# Exploring an antibody Fv against a Natronorubrum DUF7344 protein

Our target was a DUF7344 domain-containing protein from Natronorubrum.

Target sequence: MSLQRDTLEPETVYSLLANRVRGYLLSYLSATNRTTVPEAARRIANWQREATATTFESDRTAVLVQLIHNHLPRLSQYDIVEYDRTTEEITPGSNFEAVAPYVSDLEISVDHQ

Starting Fv, numbered sequentially along each chain: VH: EVKLLESGPGLVAPSESLSITCTISGFSLTRSSVSWIRQPPGKGLEWLGVIRGNGNKNFNSLFKSRLSITRDNSKSQVFLEMDSLQTDDTAMYYCAKFSLLKSRDYWGQGTSVTVSS VL: EIVMTQSPKFMSTSIGDRVNITCKATQNVVFPPTWYQQKPGQSPQALIFLASKRATGVPARFTGSGSGTDFTLTINNVKSEDLADYFCLQISPTSYTFGSGTKLEIK

Computed backbone of the complex, before any changes:
Amino acid sequence: MSLQRDTLEPETVYSLLANRVRGYLLSYLSATNRTTVPEAARRIANWQREATATTFESDRTAVLVQLIHNHLPRLSQYDIVEYDRTTEEITPGSNFEAVAPYVSDLEISVDHQ
Amino acid sequence: EVKLLESGPGLVAPSESLSITCTISGFSLTRSSVSWIRQPPGKGLEWLGVIRGNGNKNFNSLFKSRLSITRDNSKSQVFLEMDSLQTDDTAMYYCAKFSLLKSRDYWGQGTSVTVSS
Amino acid sequence: EIVMTQSPKFMSTSIGDRVNITCKATQNVVFPPTWYQQKPGQSPQALIFLASKRATGVPARFTGSGSGTDFTLTINNVKSEDLADYFCLQISPTSYTFGSGTKLEIK
């Protein structure tokens, strides 16, 4: 497997982190090393309710759609995550270490249980 | 509860070095980034640099040759060192935990540093 | 290097007025900027993050807008407690750059 070594510019890393759904997902993966789409959607929706006091944009179904159709494809394009459509598992990809140092800039408190 | 508190020397002579300690509580230095910012009297904010959870660092290019940022994770402390101080380095110095995706930053109260002979 | 040009530097306004404060970057910004309020004698506090999202507890009369290189903080229906300095912050992976600041006074 060929790594996409050193092709991720720091600006690209920050563009990937500049979204609340992607930011939370990457912070959670940094702490837990795996999750599933349903689990990630639930946690992100709960976190957004606590942070914004709005329930409509925090709908678990809306987050799940964003993950599947937008964020996971985008992150997979850069090999940041691996997403198994059959098991719905999300794991760090071969290039996850390109974003890992910057995750601490986001100040997202995640539960690692 | 997240808190940051700066402790510095107050008065420093020109050409000498500055050392400031940021003591933190309520979060882990190994999972959080801490930045240093200063504010000269009556002027704007200047970001000095950051130390990240994994120890990665970045510095404002204008100050990079004179700055060092280190930490002691076991004491929950971050250290700022600045060499070759001049009078225009007189400022309030802050440590801060930025919240880029969440709605709240955490700043220390600041410590005043005066560079005077 | 990205420079943030903030304007105006000083503004005197009346209670109830609408105030616009602008920041212009020298090139497109990657991470949408944060706006800060600093009341006299206090540390800065975030008002708007990601260019347009209000921080927790920030009144709805504060709004942020813009994209690319041009960003605006708007204060509708200015109140006496809005007396403060206001700063934008540009965030890039290797450097953070604050705007020069806007001092808002209330007549």

Every effect on binding here is a prediction drawn from computed structures, with nothing measured.

## The VH loops around target Ser104 and Asp105

Let's begin with VH Arg52Asn and VH Leu101Phe. VH Arg52 had touched target Tyr102 and formed a salt bridge with Asp105, while VH Leu101 had rested against target Ala18, Asn19, Arg20 and Leu106.

This candidate was predicted to bind far worse than the start, which remained our best design so far, the incumbent. No reliable pose emerged, so we can only suspect the lost charge or the bulkier ring.

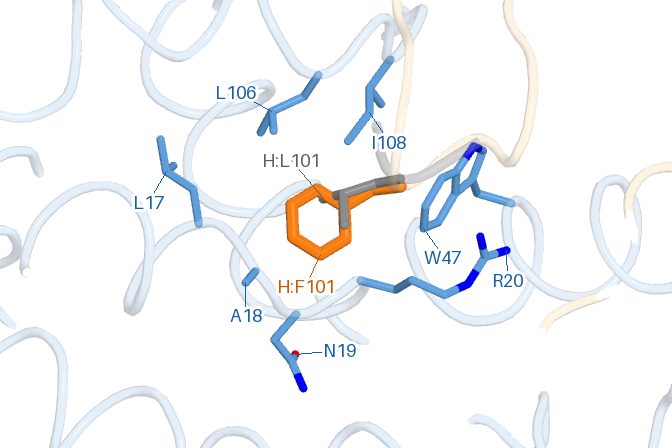
VH Leu101Phe is shown near target Ala18, Arg20 and Leu106, with the old side chain gray, the new one orange and target residues blue. Here and below, any dashes link polar atoms that lie close in one sampled model; the description keeps to bonds found in a majority of the models.

Next came VH Ser33Thr and VH Gly53Ser. The serine had hydrogen-bonded to target Ser104 and Asp105, and the glycine's backbone to Ser104.

The candidate was predicted to bind about equally well, and the incumbent stayed. VH Thr33 lay against target Asp105 and hydrogen-bonded to Glu107, while VH Ser53 only grazed target Pro101 and Ser104. New hydrogen bonds may have roughly paid for the old ones.

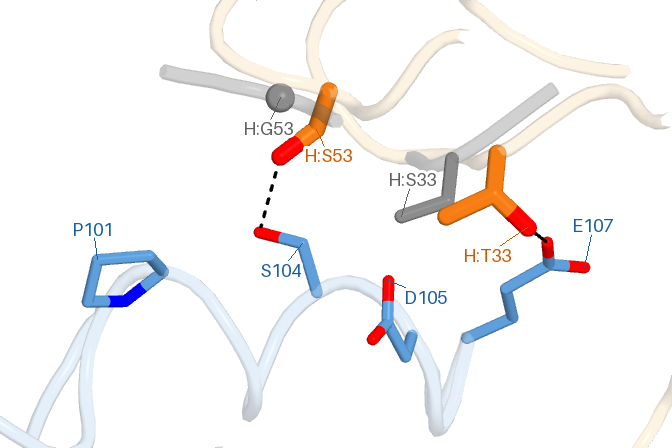
VH Ser33Thr and VH Gly53Ser appear with target Pro101, Ser104, Asp105 and Glu107.

What about VH Ser33Tyr with VH Asn54Asp? These swaps replaced that same hydrogen-bonding serine and an asparagine resting on target Pro101.

The result was a far poorer predicted binder that could not be placed reliably. Tyrosine may have been too large for the site, or the new acid unwelcome near target Asp105.

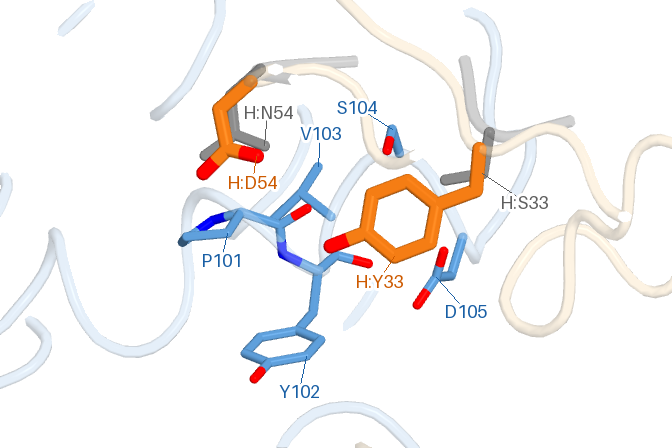
VH Ser33Tyr and VH Asn54Asp appear beside target Pro101 through Asp105.

## CDR-H1 and the VL loops near target Tyr14

Now consider VH Ser32Asn with VL Pro93Leu. The serine had brushed target Ser104, and the proline had nestled against target Pro10, Glu11 and Tyr14.

The pair was predicted to destabilize the complex severely, leaving no dependable contacts to inspect. Perhaps leucine fitted poorly against this helix, though either swap could have been responsible.

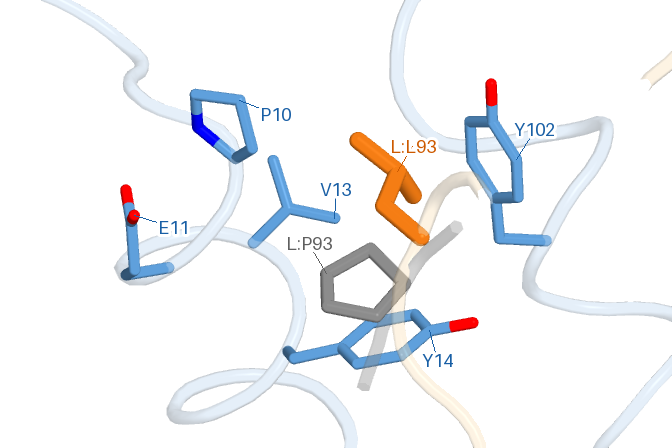
VL Pro93Leu is shown with target Pro10, Glu11 and Tyr14.

Another candidate combined VH Ser32Tyr with VL Ser92Gly. Both serines had made only glancing contact, with target Ser104 and Tyr14 respectively.

It was predicted to bind better and became the incumbent, carrying both swaps forward. VH Tyr32 still only brushed target Ser104, and VL Gly92 had no consistent partner, but the pose shifted. VH Leu100 gained a backbone-to-backbone hydrogen bond with target Asp105, while VH Ser33 and VH Arg52 gave up some contacts. The benefit may therefore have been indirect, through how the loops sat.

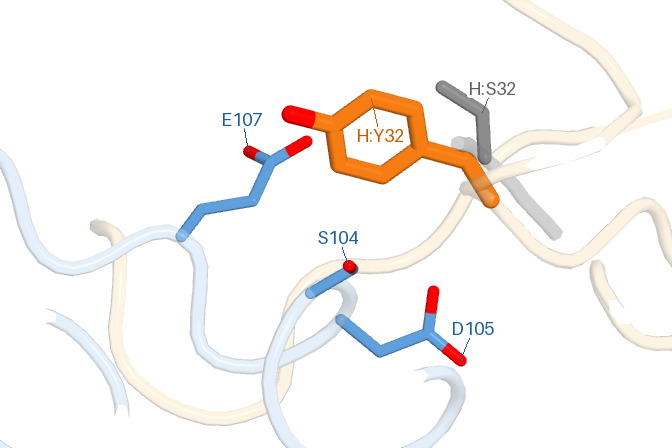
VH Ser32Tyr appears with target Ser104, Asp105 and Glu107.

On that background came VH Ser33Tyr and VL Phe31Tyr. The serine had hydrogen-bonded to target Asp105, and the phenylalanine had lain against target Tyr14 and Leu17.

This candidate was predicted to bind much worse, and its pose was unresolved. Tyrosine at VH position 33 was again a suspect, as was a hydroxyl added to a largely nonpolar VL contact.

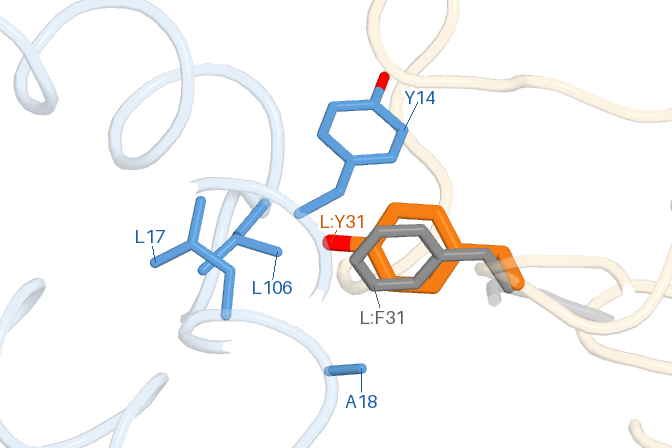
VL Phe31Tyr is shown among target Tyr14, Leu17, Ala18 and Leu106.

## Along target Pro101 to Glu107

Take VH Arg52Gly with VH Ser99Leu. In the incumbent, the arginine had only skimmed target Pro101, and the serine target Asp105 and Glu107.

The swaps were predicted to destabilize the complex greatly, and no trustworthy pose emerged. Glycine may have loosened CDR-H2, or leucine may have sat badly beside two acids.

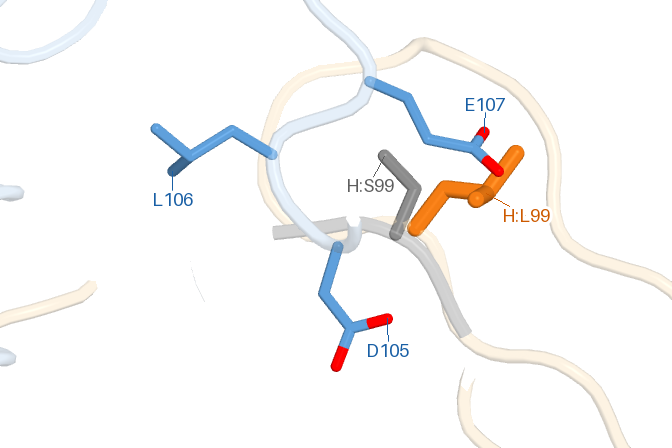
VH Ser99Leu appears with target Asp105, Leu106 and Glu107.

What would you expect from VH Lys102Thr and VL Pro93Asp? The lysine had leaned on target Glu107, while the proline by now just reached target Tyr102.

This was a better predicted binder, and both swaps entered the incumbent. VH Thr102 kept the contact with target Glu107, and VL Asp93 settled against target Pro101 and Tyr102. Elsewhere, VH Arg52 gained a salt bridge to target Asp105, VH Leu101 met target Ala18, and VL Pro32 met target Tyr14. That suggested a closer fit across both chains, though neither swap could be credited alone.

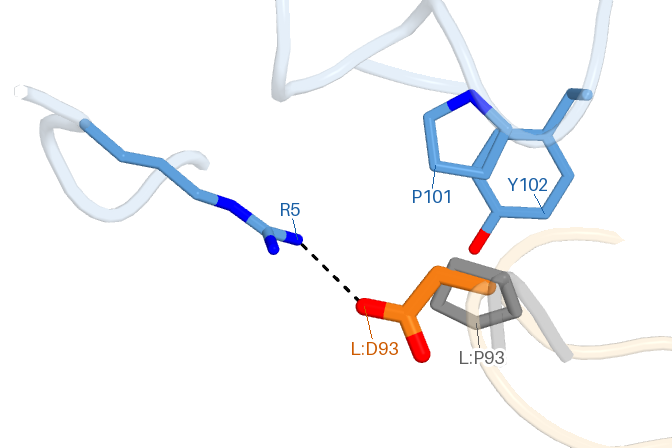
VL Pro93Asp is shown with target Arg5, Pro101 and Tyr102.

Then came VH Arg52Tyr and VL Val29Ala. Besides its salt bridge, the arginine had touched target Pro101 and hydrogen-bonded to its backbone. The valine had grazed target Pro10.

The candidate was predicted to bind far worse. VH Tyr52 lay against target Pro101 and Ser104 without either polar interaction, and VH Lys97 moved its salt bridge from target Glu107 to Asp105. Since VL Ala29 kept its faint contact, losing the arginine seemed the likelier cause.

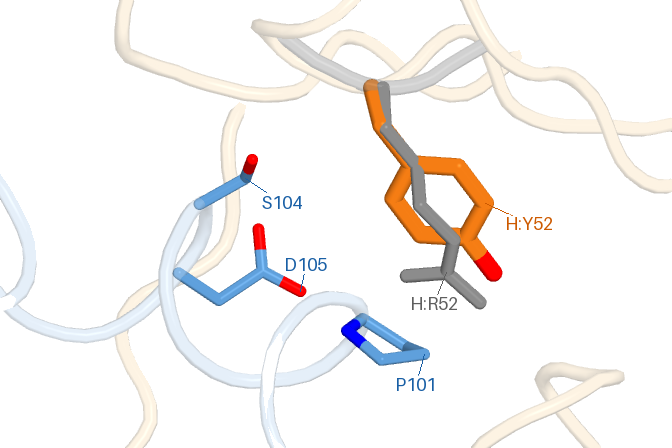
VH Arg52Tyr appears beside target Pro101, Ser104 and Asp105.

## CDR-H3 and the loops around it

Let's turn to VH Arg104Tyr with VL Phe31Ile. The arginine had lightly touched target Glu107 and Asp111, and the phenylalanine had sat among target Tyr14, Leu17 and Tyr102.

This was a much poorer predicted binder, with no settled pose. Isoleucine may have failed to replace a flat ring among aromatic neighbors, and removing positive charge near two acids may also have hurt.

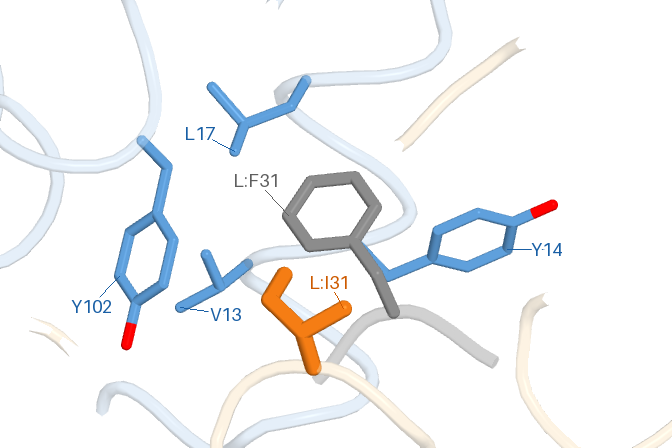
VL Phe31Ile is shown with target Val13, Tyr14, Leu17 and Tyr102.

The next pair was VH Gly26Tyr and VH Leu100Asn. The glycine had no regular partner, whereas the leucine had pressed against target Tyr102, Asp105 and Leu106.

The pair was predicted to destabilize the complex substantially. VH Tyr26 found no partner either, and VH Asn100 kept the backbone hydrogen bond to target Asp105 but lost the packing. That points to the leucine side chain, since the backbone bond apparently was not enough.

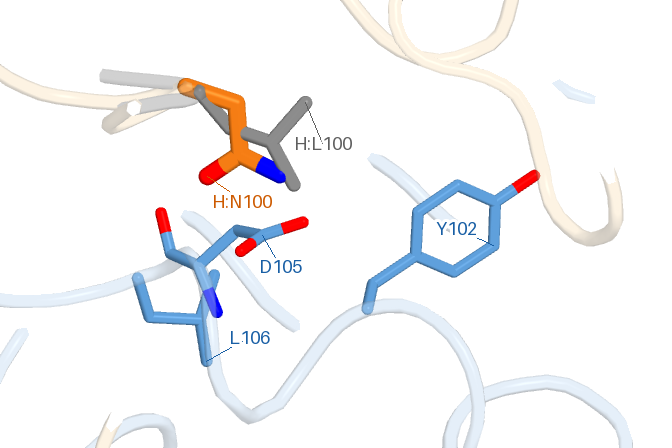
VH Leu100Asn appears with target Tyr102, Asp105 and Leu106.

How about two aromatic swaps, VH Leu100Phe and VH Arg104Phe? They replaced the same leucine and the arginine bordering target Glu107 and Asp111.

This candidate was predicted to bind far worse and could not be positioned with confidence. Phenylalanine is nonpolar too, so its size or shape may have been the trouble, unless the lost arginine was.

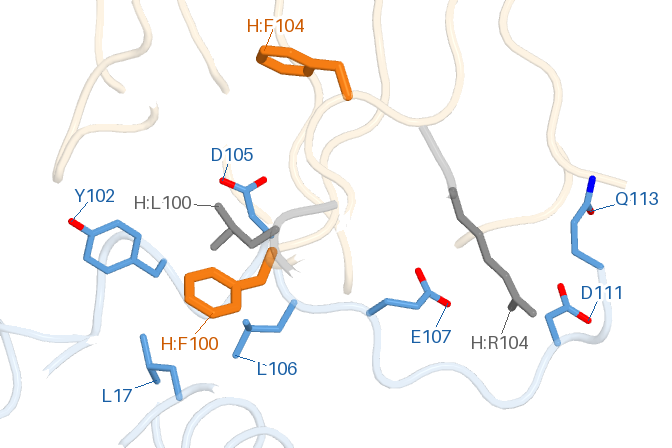
VH Leu100Phe and VH Arg104Phe are shown with target Tyr102, Leu106, Glu107 and Asp111.

In the same loop came VH Phe98Ile and VH Ser99Gln. Both old residues had brushed target Asp105, and the serine also target Glu107.

The result was a far poorer predicted binder. Those light contacts persisted, and VH Tyr32 even gained a hydrogen bond to the backbone of target Ile108. The contacts did not explain this outcome.

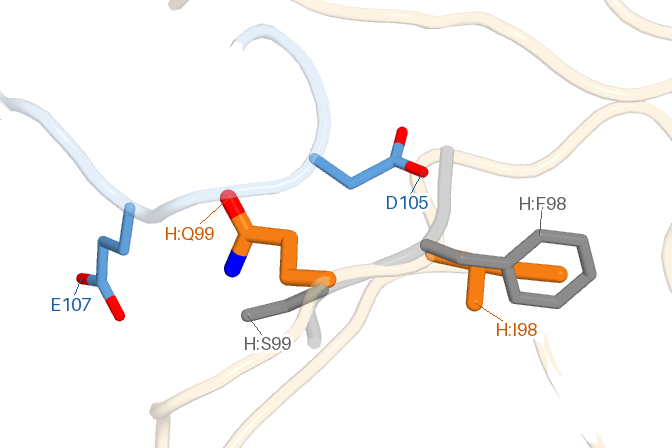
VH Phe98Ile and VH Ser99Gln appear with target Asp105 and Glu107.

Over in CDR-H1, we had VH Arg31Asn and VH Ser33Asp. The arginine had skimmed target Ser27 and Ser104, while the serine had hydrogen-bonded to target Ser104 and Asp105.

These swaps were predicted to destabilize the complex sharply. The pose was uncertain, but repulsion between the new aspartate and target Asp105 was a plausible cause.

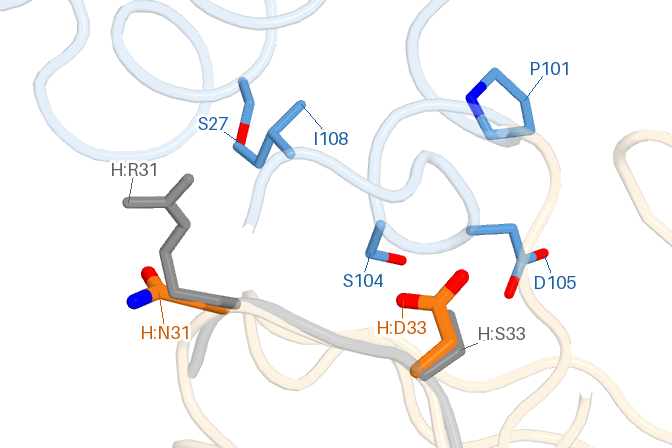
VH Arg31Asn and VH Ser33Asp are shown with target Ser27, Ser104 and Asp105.

Back in CDR-H3 came VH Ser99Gly and VH Leu101Val. The serine had grazed target Asp105 and Glu107, and the leucine had spanned target Ala18 and Leu106.

The candidate was predicted to bind much worse. VH Gly99 kept the faint contacts, but VH Val101 reached only target Leu106, and VH Gly53 lost its hydrogen bond to target Ser104. Valine may have been too short, or glycine too flexible.

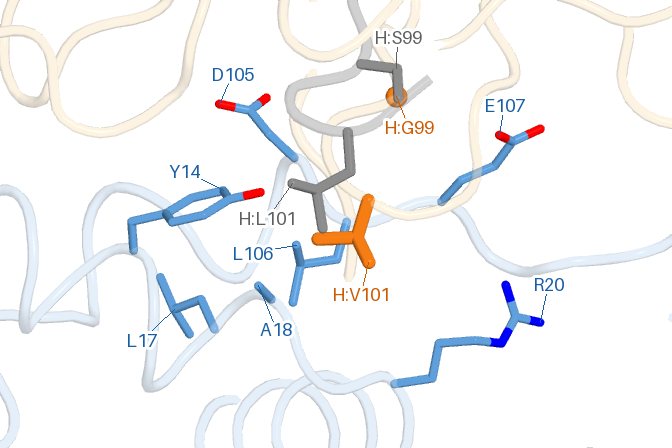
VH Ser99Gly and VH Leu101Val appear with target Ala18, Asp105, Leu106 and Glu107.

Another candidate joined VH Leu100Phe to VH Thr102Lys, restoring the original lysine. The leucine had contacted target Tyr102, Asp105 and Leu106, and the threonine target Glu107.

It was a far poorer predicted binder, lacking a credible pose. This added to the suspicion that phenylalanine did not fit at VH position 100, although the reversion could have contributed.

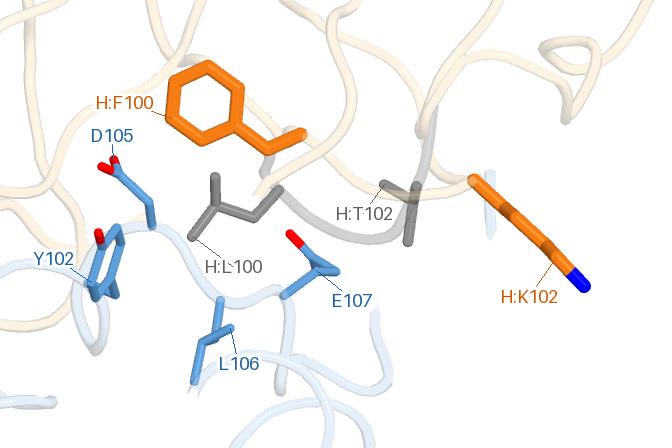
VH Leu100Phe and VH Thr102Lys are shown with target Tyr102, Asp105, Leu106 and Glu107.

## The VL edge near target Pro10 and Tyr14

Now consider VL Val29Ser and VL Leu50Phe. The old residues had only just reached target Pro10 and Tyr14, respectively.

This candidate was predicted to bind far worse. VL Ser29 still grazed target Pro10, VL Phe50 made no lasting contact, and VH Leu100 lost its packing against target Leu106. An indirect disturbance of CDR-H3 was possible, but the local contacts explained little.

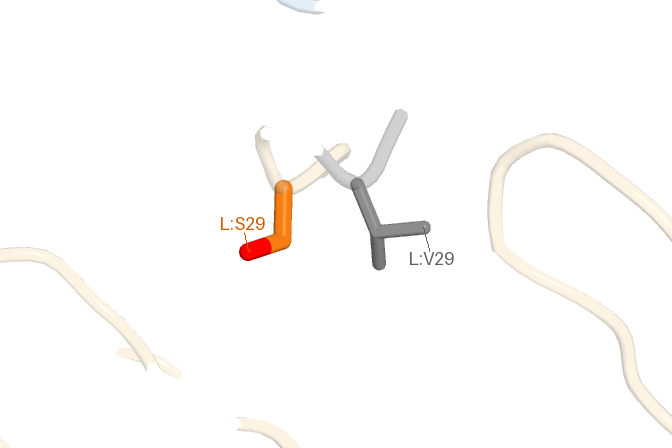
VL Val29Ser is shown with no target residue close enough to draw.

## The interface as a whole

The best design carried VH Ser32Tyr, VH Lys102Thr, VL Ser92Gly and VL Pro93Asp. It was predicted to bind far better than the start, with moderate confidence in its modeled interface.

Final sequence: VH: EVKLLESGPGLVAPSESLSITCTISGFSLTRYSVSWIRQPPGKGLEWLGVIRGNGNKNFNSLFKSRLSITRDNSKSQVFLEMDSLQTDDTAMYYCAKFSLLTSRDYWGQGTSVTVSS VL: EIVMTQSPKFMSTSIGDRVNITCKATQNVVFPPTWYQQKPGQSPQALIFLASKRATGVPARFTGSGSGTDFTLTINNVKSEDLADYFCLQIGDTSYTFGSGTKLEIK

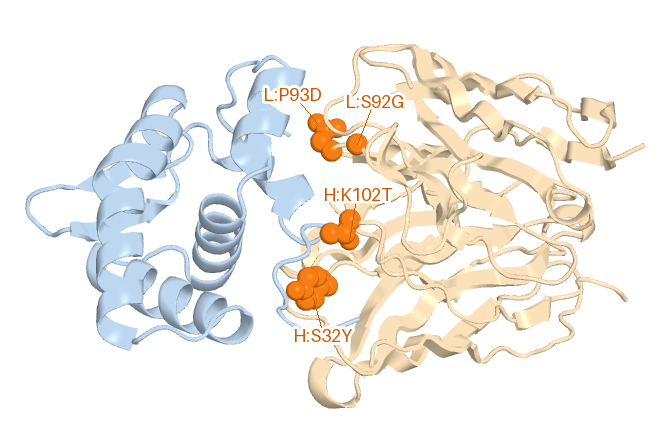
The whole final complex shows the target in pale blue and the binder in pale orange, with side chains that differ from the start as orange spheres.

So what did this target want? Swaps always came in pairs, so each preference is an inference.

Along target Ser104 to Glu107, the predictions favored hydrogen bonds and well-placed positive charge. That meant a small hydroxyl side chain at VH position 33, the VH Gly53 backbone beside target Ser104, VH Arg52 and VL Tyr96 facing target Asp105, and VH Lys97 facing target Glu107.

Across target Tyr14, Leu17, Ala18, Tyr102 and Leu106, they favored closely fitted nonpolar residues: VH Leu100 and Leu101, with VL Val30, Phe31 and Pro32.

They disfavored candidates with bulk or negative charge at VH position 33, without VH Arg52, or with replacements for those leucines, VH Ser99 or VL Phe31. The predicted gains came from swaps beside these central residues that left the residues themselves intact, although even lightly touching positions could be costly to change.